# Design review: a minibinder against a bacterial DUF4286 domain-containing protein

The surface that this binder covered on its target, a bacterial DUF4286 domain-containing protein, was mostly β-sheet. It combined an open strand edge near the C-terminus with a face of hydrophobic and polar side chains, bordered by acidic loops. Every structure and every effect on binding described here was computed, not measured.

Target sequence: MIIYNVTSQVAPEILEIWMEWMEKYHLPKVFSTNYFEDIFILKVSMDQPSDPTFAVQYKANSNQALKEYLDKDAPFHKNEIRQKFGEQVLFFETYLELVSKQA

Starting binder, 94 residues: GNKTPSLYITLTLTLIVTQVSAEFQALFQQFTGKFLTKLKDLLKKAKEKGLSKEEVEKEAKEILKKALKKFIKEAEKNFGVKVKAKTEFDIDIQ

Co-folded model of the target and the binder:
């Protein structure tokens, strides 16, 4: 199982616009690619003062599906975010690869 | 650059983990959020002081390395989760 995790910090001034754009446009568009079995957006309660922080976790159908998404669609989607929000949204991508459940 | 501020970090960081519990997720998200907060401060400093792209890139890598080391230590100590960074950092400052 591999999780594509995108943590974003969003300027408070554009939070409502960003959230609507994510929920109504961006995440549905990503989900429609069929590379992901599930997508979650999580509000992160930071233990220190920060801009509003969210984690979007994309559960890939397979390692191959994630690779195809990253090669074919992710550059376009990241460019859309940059064009719309600029530096008002800062994001950081990580990949969580779960190995051996030790069942 | 001087156009739309598109200074962002393109990172390829794969964390190999033995479990993904709620406790792990909470610690992990503190790590990623704290890195972003420090990165925002660095980018603000860079604009104010005219830091070069190379200097910003170097400082961002050091911030990430320190945050990652602390996260791994806490995850292993507090939850018994094995965490290994598989992928090297690739930071692209535009």
């Amino acid at each position: 199982m591999i999780i594509y995790n995108v943590t974003s910090q969003v300027a408070p001034e554009i939070l409502e616009i960003w959230m609507e754009w994510m929920e109504k446009y961006h995440l549905p568009k990503v989900f429609s690619t069929n590379y992901f079995e599930d997508i979650f957006i999580l509000k992160v309660s930071m233990d220190q003062p920060s801009d509003p922080t969210f984690a979007v976790q994309y559960k890939a159908n397979s390692n191959q599906a994630l690779k195809e998404y990253l090669d074919k669609d992710a550059p376009f989607h990241k460019n859309e975010i940059r064009q719309k929000f600029g530096e008002q949204v800062l994001f950081f991508e990580t990949y969580l690869e779960l190995v051996s459940k030790q069942a | 650059g001087n156009k739309t501020p598109s200074l962002y970090i393109t990172l390829t960081l794969t964390l190999i983990v033995t479990q993904v519990s709620a406790e792990f997720q909470a610690l992990f998200q503190q790590f990623t959020g704290k890195f972003l907060t420090k990165l925002k401060d660095l980018l603000k400093k860079a604009k104010e002081k005219g830091l070069s792209k190379e200097e910003v890139e170097k400082e961002a890598k050091e911030i990430l390395k320190k945050a990652l080391k602390k996260f791994i230590k806490e995850a292993e100590k507090n939850f018994g989760v094995k965490v290994k960074a598989k992928t090297e950092f690739d930071i692209d400052i535009q």

In the starting model, the binder's first strand paired with the target's backbone at Tyr95, Glu97 and Val99. Its first helix lay across the sheet, over target Thr7, Gln9, Leu90 and Phe92.

## 1. Leu39Tyr + Lys86Arg

Predicted affinity was essentially unchanged. Leu39, in the binder's first helix, had rested against target Leu90, whereas tyrosine found no lasting partner, which suggests that contact was dispensable. Binder position 86, in the second strand, had no stable contact with either side chain. The starting design was kept.

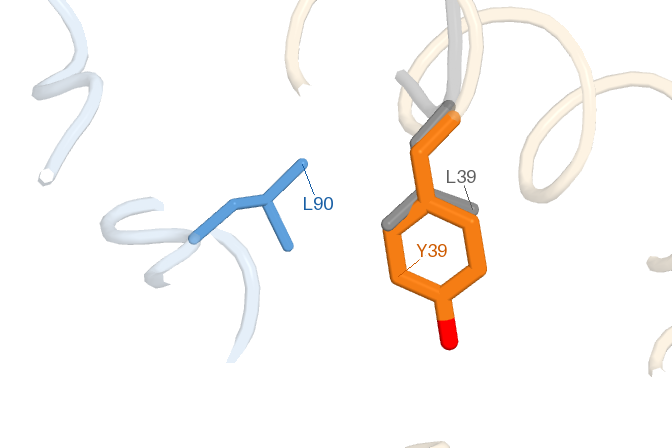
Leu39Tyr beside target Leu90, with the old side chain in gray, the new one in orange and the target in blue. These views use one predicted model apiece and draw its polar contacts as dashes; the description keeps to bonds found in a majority of the models.

## 2. Gln30Tyr + Thr32Val + Leu39Arg

These first-helix swaps were predicted to diminish binding greatly. Binder Gln30 had hydrogen-bonded to the backbone of target Ser45 and Asp47, while tyrosine bonded only to Asp47. Binder Val32 still touched target Thr7 but lacked the hydroxyl to bond with it, and binder Arg39 left target Leu90 for the backbone of Phe91. The lost polar contacts may have mattered, though no swap was isolated.

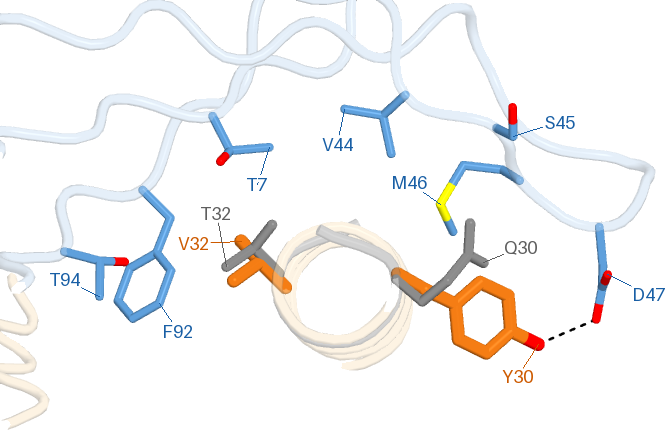
Gln30Tyr and Thr32Val with target Thr7, Ser45, Met46, Asp47 and Phe92.

## 3. Leu13Phe + Phe28Ile + Leu39Met

This variant ranked far lower than the start. In the binder's first strand, Phe13 stayed against target Thr94 but lost the backbone bond to Tyr95, and pairing with target Glu97 and Val99 also frayed. In the helix, Ile28 kept target Leu96 but no longer reached Asn5 or Thr94, and binder Met39 let go of target Leu90. The bulky new ring may have pried the strands apart.

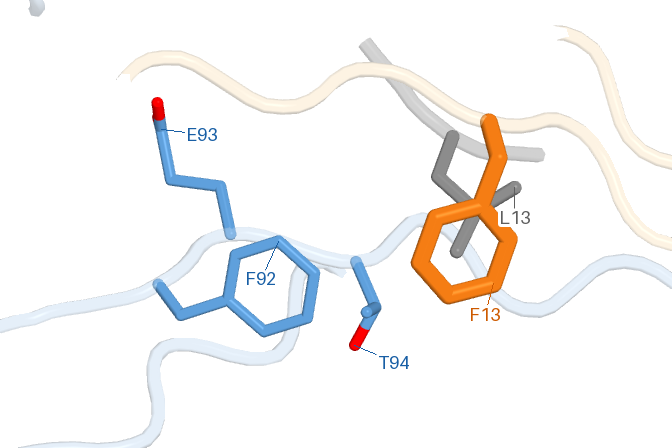
Leu13Phe near target Phe92, Glu93 and Thr94.

## 4. Leu11Asp + Gly33Val + Phe35Arg

Predicted affinity fell steeply. Binder positions 11 and 35 still met target Phe92, but now put charged groups beside its hydrophobic ring, probably at a cost in desolvation. Binder Val33 traded glycine's backbone bond to target Gln9 for contact with Val44, Met46 and Thr53. Nearby, binder Gln30 lost its bonds to the target's loop backbone.

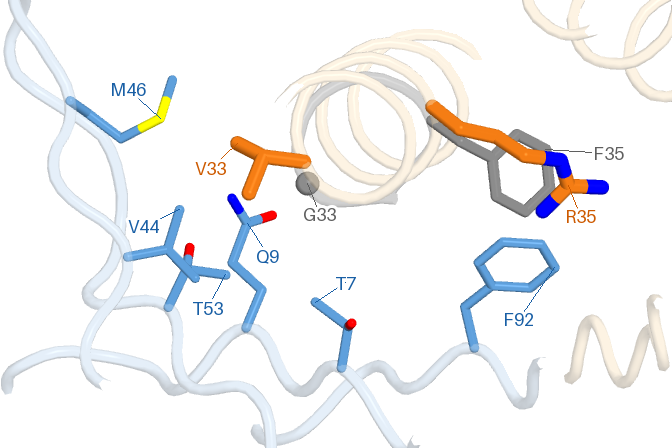
Gly33Val and Phe35Arg with target Gln9, Val44, Met46, Thr53 and Phe92.

## 5. Val20Glu + Leu36Phe

The calculation strongly disfavored this pair. Binder Val20, in a loop, had only grazed target Leu98, and glutamate made no lasting contact. Binder Leu36 had nestled between target residues Thr7 to Gln9 and Leu90 to Phe92. Phenylalanine kept all but Ser8, yet binder Gln29 and Gln30 lost hydrogen bonds, suggesting that the larger ring unsettled the helix.

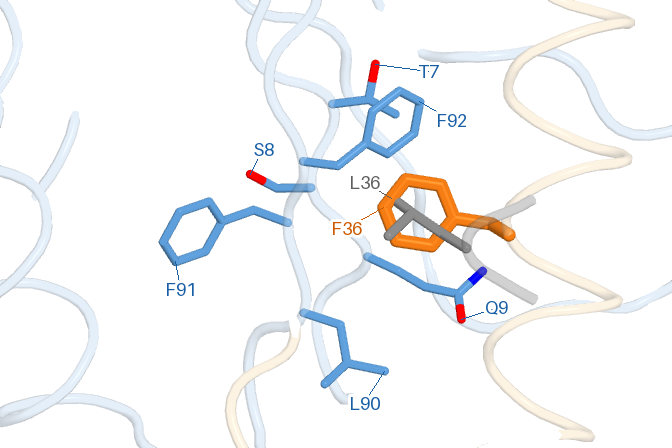
Leu36Phe among target Thr7, Ser8, Gln9, Leu90, Phe91 and Phe92.

## 6. Leu11Ile + Leu15Val + Gly33Pro

Predicted affinity was far lower. The original binder residues had engaged target Phe92, Leu96 and Gln9, respectively, but the variant could not be placed reliably on the target, so contacts cannot explain the result. Proline lacks a backbone amide hydrogen and may have disrupted the first helix.

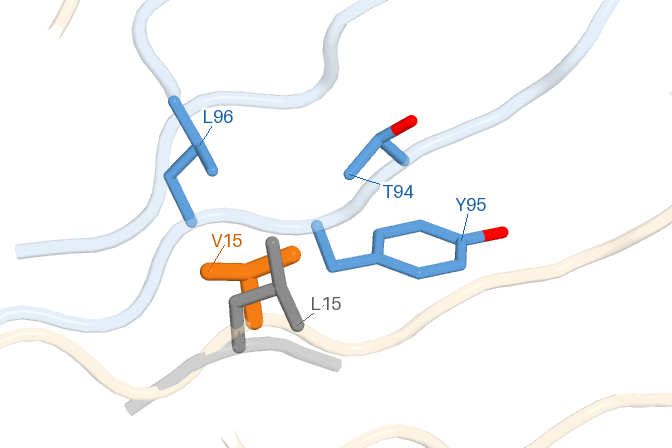
Leu15Val with target Thr94, Tyr95 and Leu96.

## 7. Leu11Phe + Val17Phe

These first-strand swaps ranked lower than the start. Binder Phe11 remained on target Phe92 and gained a backbone bond to Glu93. Binder Phe17 kept its strand pairing, but its side chain moved from target Leu98 to Leu96. The contacts offer no clear reason for the decline, although the rings may have been too large for these sites.

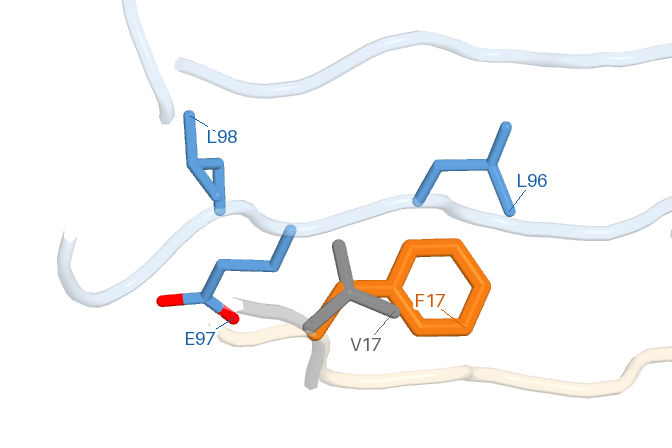
Val17Phe alongside target Leu96, Glu97 and Leu98.

## 8. Phe24Leu + Phe35Leu + Leu43Tyr

Predicted affinity fell sharply with these first-helix swaps. Binder position 24 had no persistent contact before or after, Leu35 still touched target Phe92, and binder Tyr43 lost leucine's contact with target Leu90. Binder Leu11 and Phe28 also came away from target Phe92 and Leu96, respectively. Thinner hydrophobic cover probably outweighed the contacts gained elsewhere.

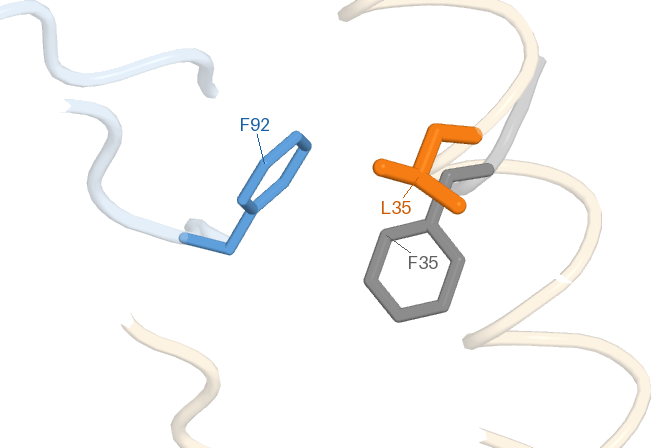
Phe35Leu next to target Phe92.

## 9. Leu11Val + Phe28His

This pair was predicted to boost binding. Binder Val11 stayed against target Phe92 and added a backbone bond to Glu93, lengthening the strand pairing. Binder His28 preserved the ring's contacts with target Asn5 and Leu96 while hydrogen-bonding to Thr94, so a polar ring plausibly suited this partly polar patch. Binder Leu7 and Thr12 also gained bonds to target Glu87 and Glu93, respectively. Neither swap was tested alone, and both were carried forward in the best design so far.

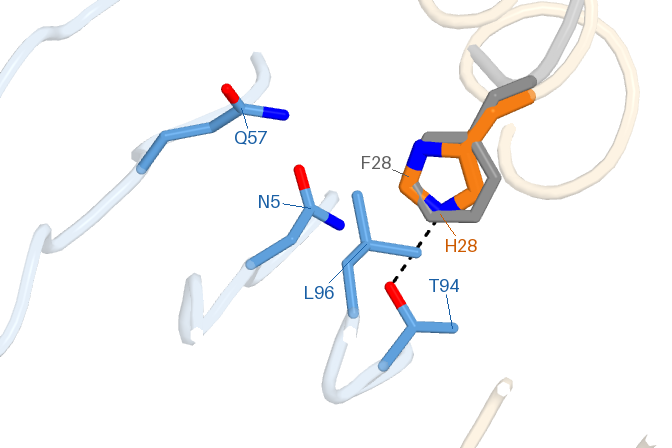
Phe28His with target Asn5, Gln57, Thr94 and Leu96.

## 10. Tyr8Phe + Leu15Ile + Leu36Phe

Against variant 9, predicted affinity was much lower. Binder Phe8 kept tyrosine's contacts with target Arg82 and Phe91. Binder Ile15, however, lost target Thr94, Leu96 and the backbone bond to Tyr95, perhaps because a side chain branched near the backbone fitted poorly. As in variant 5, binder Phe36 lost target Ser8, and binder Gln30 shed loop contacts.

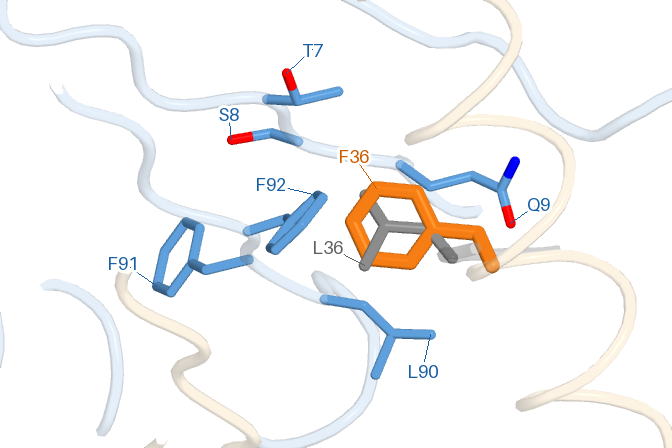
Leu36Phe between target residues Thr7 to Gln9 and Leu90 to Phe92.

## 11. Val11Thr + Leu15Gln

The calculation heavily disfavored these polar swaps. Binder Val11 had covered target Phe92, binder Leu15 had covered target Thr94 and Leu96, and both had paired with the target's backbone. Neither replacement held a stable contact. The strand pairing therefore seemed to depend on hydrophobic side chains as well as backbone bonds.

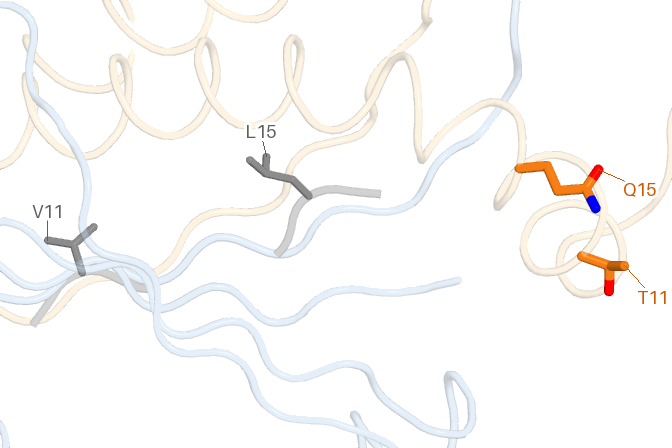
Leu15Gln and Val11Thr, with the old binder laid onto the new pose and no target residue close enough to draw.

## 12. Gln30Met + Leu36Met

This variant ranked far below the best design so far. Binder Met30 still lay against target Met46 and Asp47 but could not reproduce glutamine's bonds to the loop backbone. Binder Met36 lost target Thr7 and Ser8, suggesting that a flexible, unbranched chain filled the site less well than leucine.

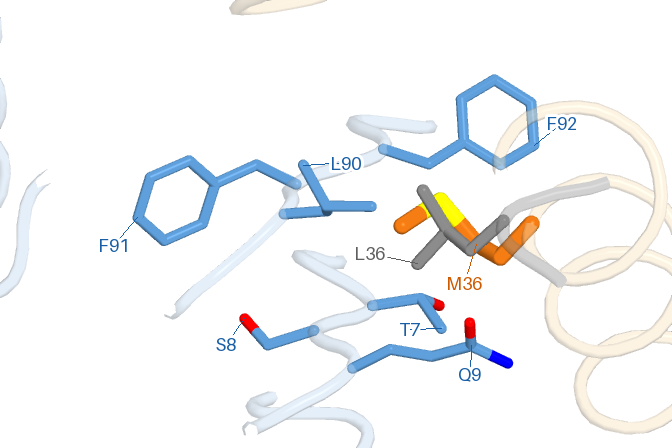
Leu36Met amid target Thr7, Ser8, Gln9, Leu90, Phe91 and Phe92.

## 13. Leu15Arg + Leu64Arg

The arginines were predicted to diminish binding severely. The binder shifted on the target, its Arg15 abandoning the strand edge for a salt bridge with target Asp38. Arg64, in the binder's second helix, still met target Phe92, but binder Val11 no longer did. Charge appeared ill suited to these hydrophobic sites, even with a new ion pair.

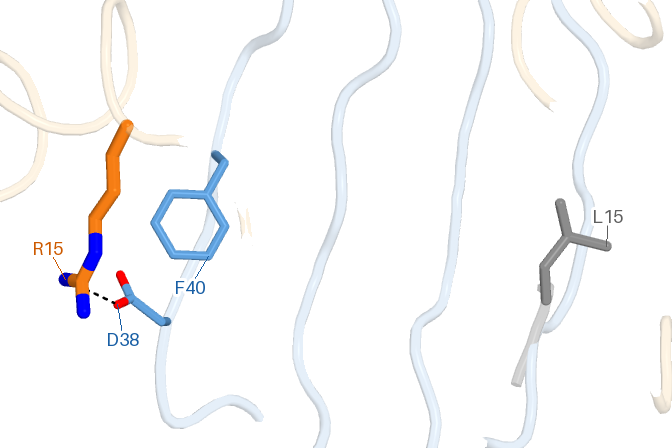
Leu15Arg with target Asp38 and Phe40, the old binder laid onto the new pose.

## 14. Phe35Val + Leu36Asn + Lys82Val

Predicted affinity fell by a wide margin. Binder Asn36 bonded to the backbone of target Thr7 but lost Ser8, Phe91 and Phe92, while binder Val35 offered Phe92 a smaller surface. The swap at binder loop position 82 removed a positive charge near target Lys101. Any relief from that repulsion was apparently outweighed by poorer hydrophobic packing.

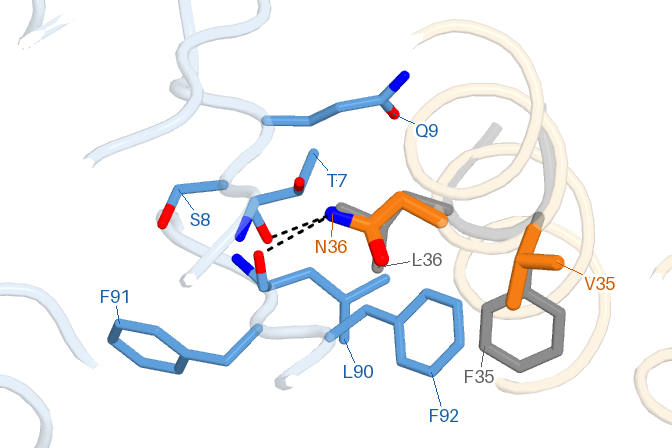
Leu36Asn and Phe35Val with target Thr7 to Gln9 and Leu90 to Phe92.

## 15. Ser6Gly + Val17Leu + His28Arg

This combination ranked much lower than variant 9. Binder Gly6 lost serine's hydrogen bond to target Glu87, and binder Leu17 lost the backbone pairing with target Glu97 and Val99. Binder Arg28 retained target Leu96 but neither Asn5 nor the bond to Thr94. Both strand ends and the helix were affected, so any of the swaps could have contributed.

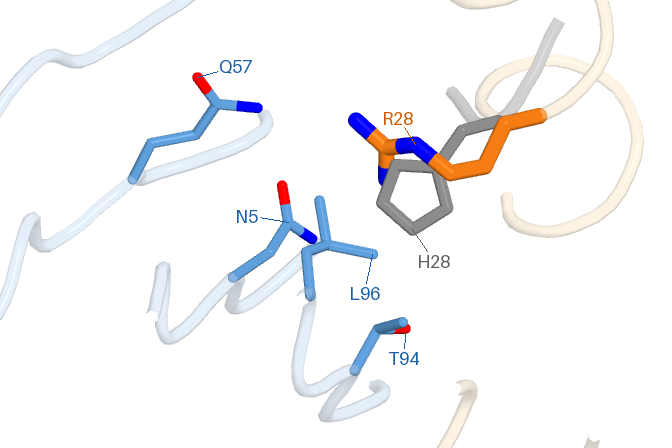
His28Arg near target Asn5, Gln57, Thr94 and Leu96.

## 16. Leu15Val + Val17Leu + Val20Pro

The calculation disfavored this variant. Binder Val15 kept target Leu96 but lost Thr94 and the backbone bond to Tyr95. Binder Leu17 again failed to pair, while Pro20, like the valine before it, only brushed target Ile3 and Leu98. Reduced strand pairing was the likeliest cause.

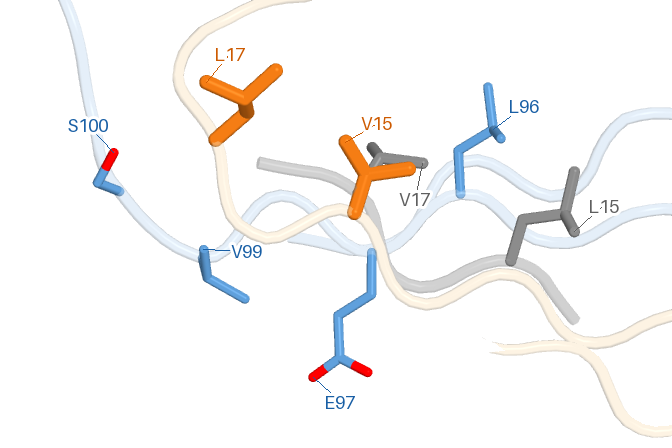
Leu15Val and Val17Leu with target Leu96, Glu97, Val99 and Ser100, the old binder laid onto the new pose.

## 17. Ser6Met + Leu13Ala + Gln29Leu

Predicted affinity rose above that of variant 9. Binder Met6 exchanged a hydrogen bond to target Glu87 for packing against Gly86 and Glu87. Binder Ala13 gave up target Thr94 but kept Phe92 and the backbone bonds to Glu93 and Tyr95. Binder Leu29 met target Val44 and Ala55 as glutamine had, plausibly as a better match for these nonpolar residues. Binder Thr10 gained a bond to target Arg82, although binder Leu7 and Gln30 lost contacts. The swaps were kept together, their separate contributions unknown.

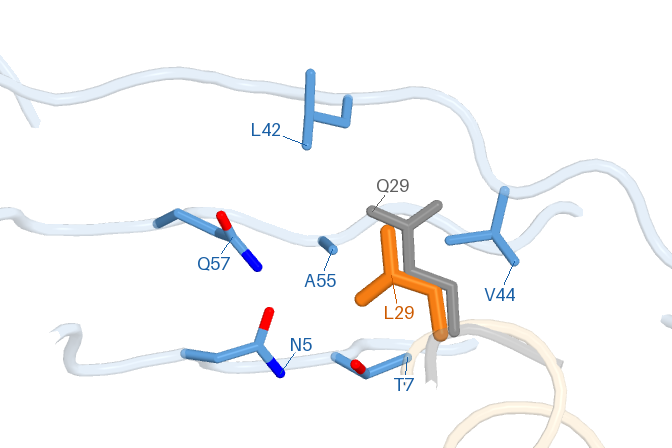
Gln29Leu with target Leu42, Val44, Ala55 and their polar neighbors Asn5, Thr7 and Gln57.

## The final design

Variant 17 was the best overall, carrying Ser6Met + Leu11Val + Leu13Ala + Phe28His + Gln29Leu. It ranked higher than the start, and its interface was predicted with confidence.

Final binder: GNKTPMLYITVTATLIVTQVSAEFQALHLQFTGKFLTKLKDLLKKAKEKGLSKEEVEKEAKEILKKALKKFIKEAEKNFGVKVKAKTEFDIDIQ

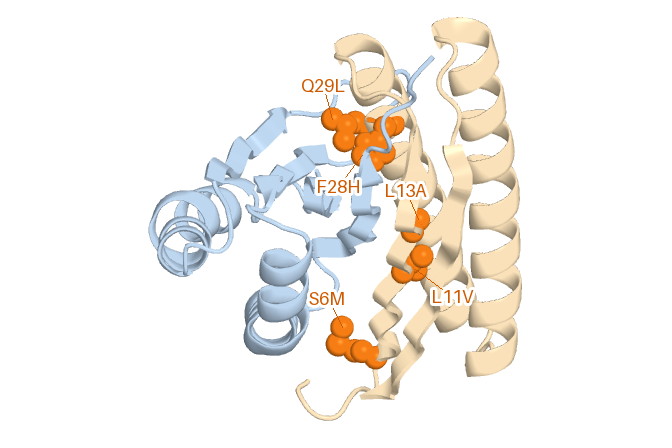
The whole final complex, with the target in pale blue, the binder in pale orange and the side chains that differ from the start as orange spheres.

## What this target wants from a binder

The predictions favored a strand paired along target Glu93 to Val99, together with a helix covering the sheet. Because every variant combined swaps, the preferences at single positions remain inferences.

On the binder's strand, they favored compact residues at 11, 13 and 17 (valine, alanine and valine), with Leu15 over target Thr94 and Leu96. On the helix, they favored Leu36 between the target's strands. Every variant that replaced binder Leu15 or Leu36 ranked lower, even with similar side chains. The preferred design also surrounded target Phe92 with binder Phe31, Phe35 and Leu64, and set binder Leu43 against target Leu90 and binder Leu29 against target Val44 and Ala55.

Where the surface turned polar, the predictions favored hydrogen-bonding partners: binder His28 for target Thr94, binder Thr32 for target Thr7, and binder Gln30 for the backbone of target Ser45. They argued against aromatic bulk at binder positions 11, 13, 17 and 36, charged or polar residues at 11, 15, 35, 36 and 64, leucine at 17, and valine or proline in place of Gly33.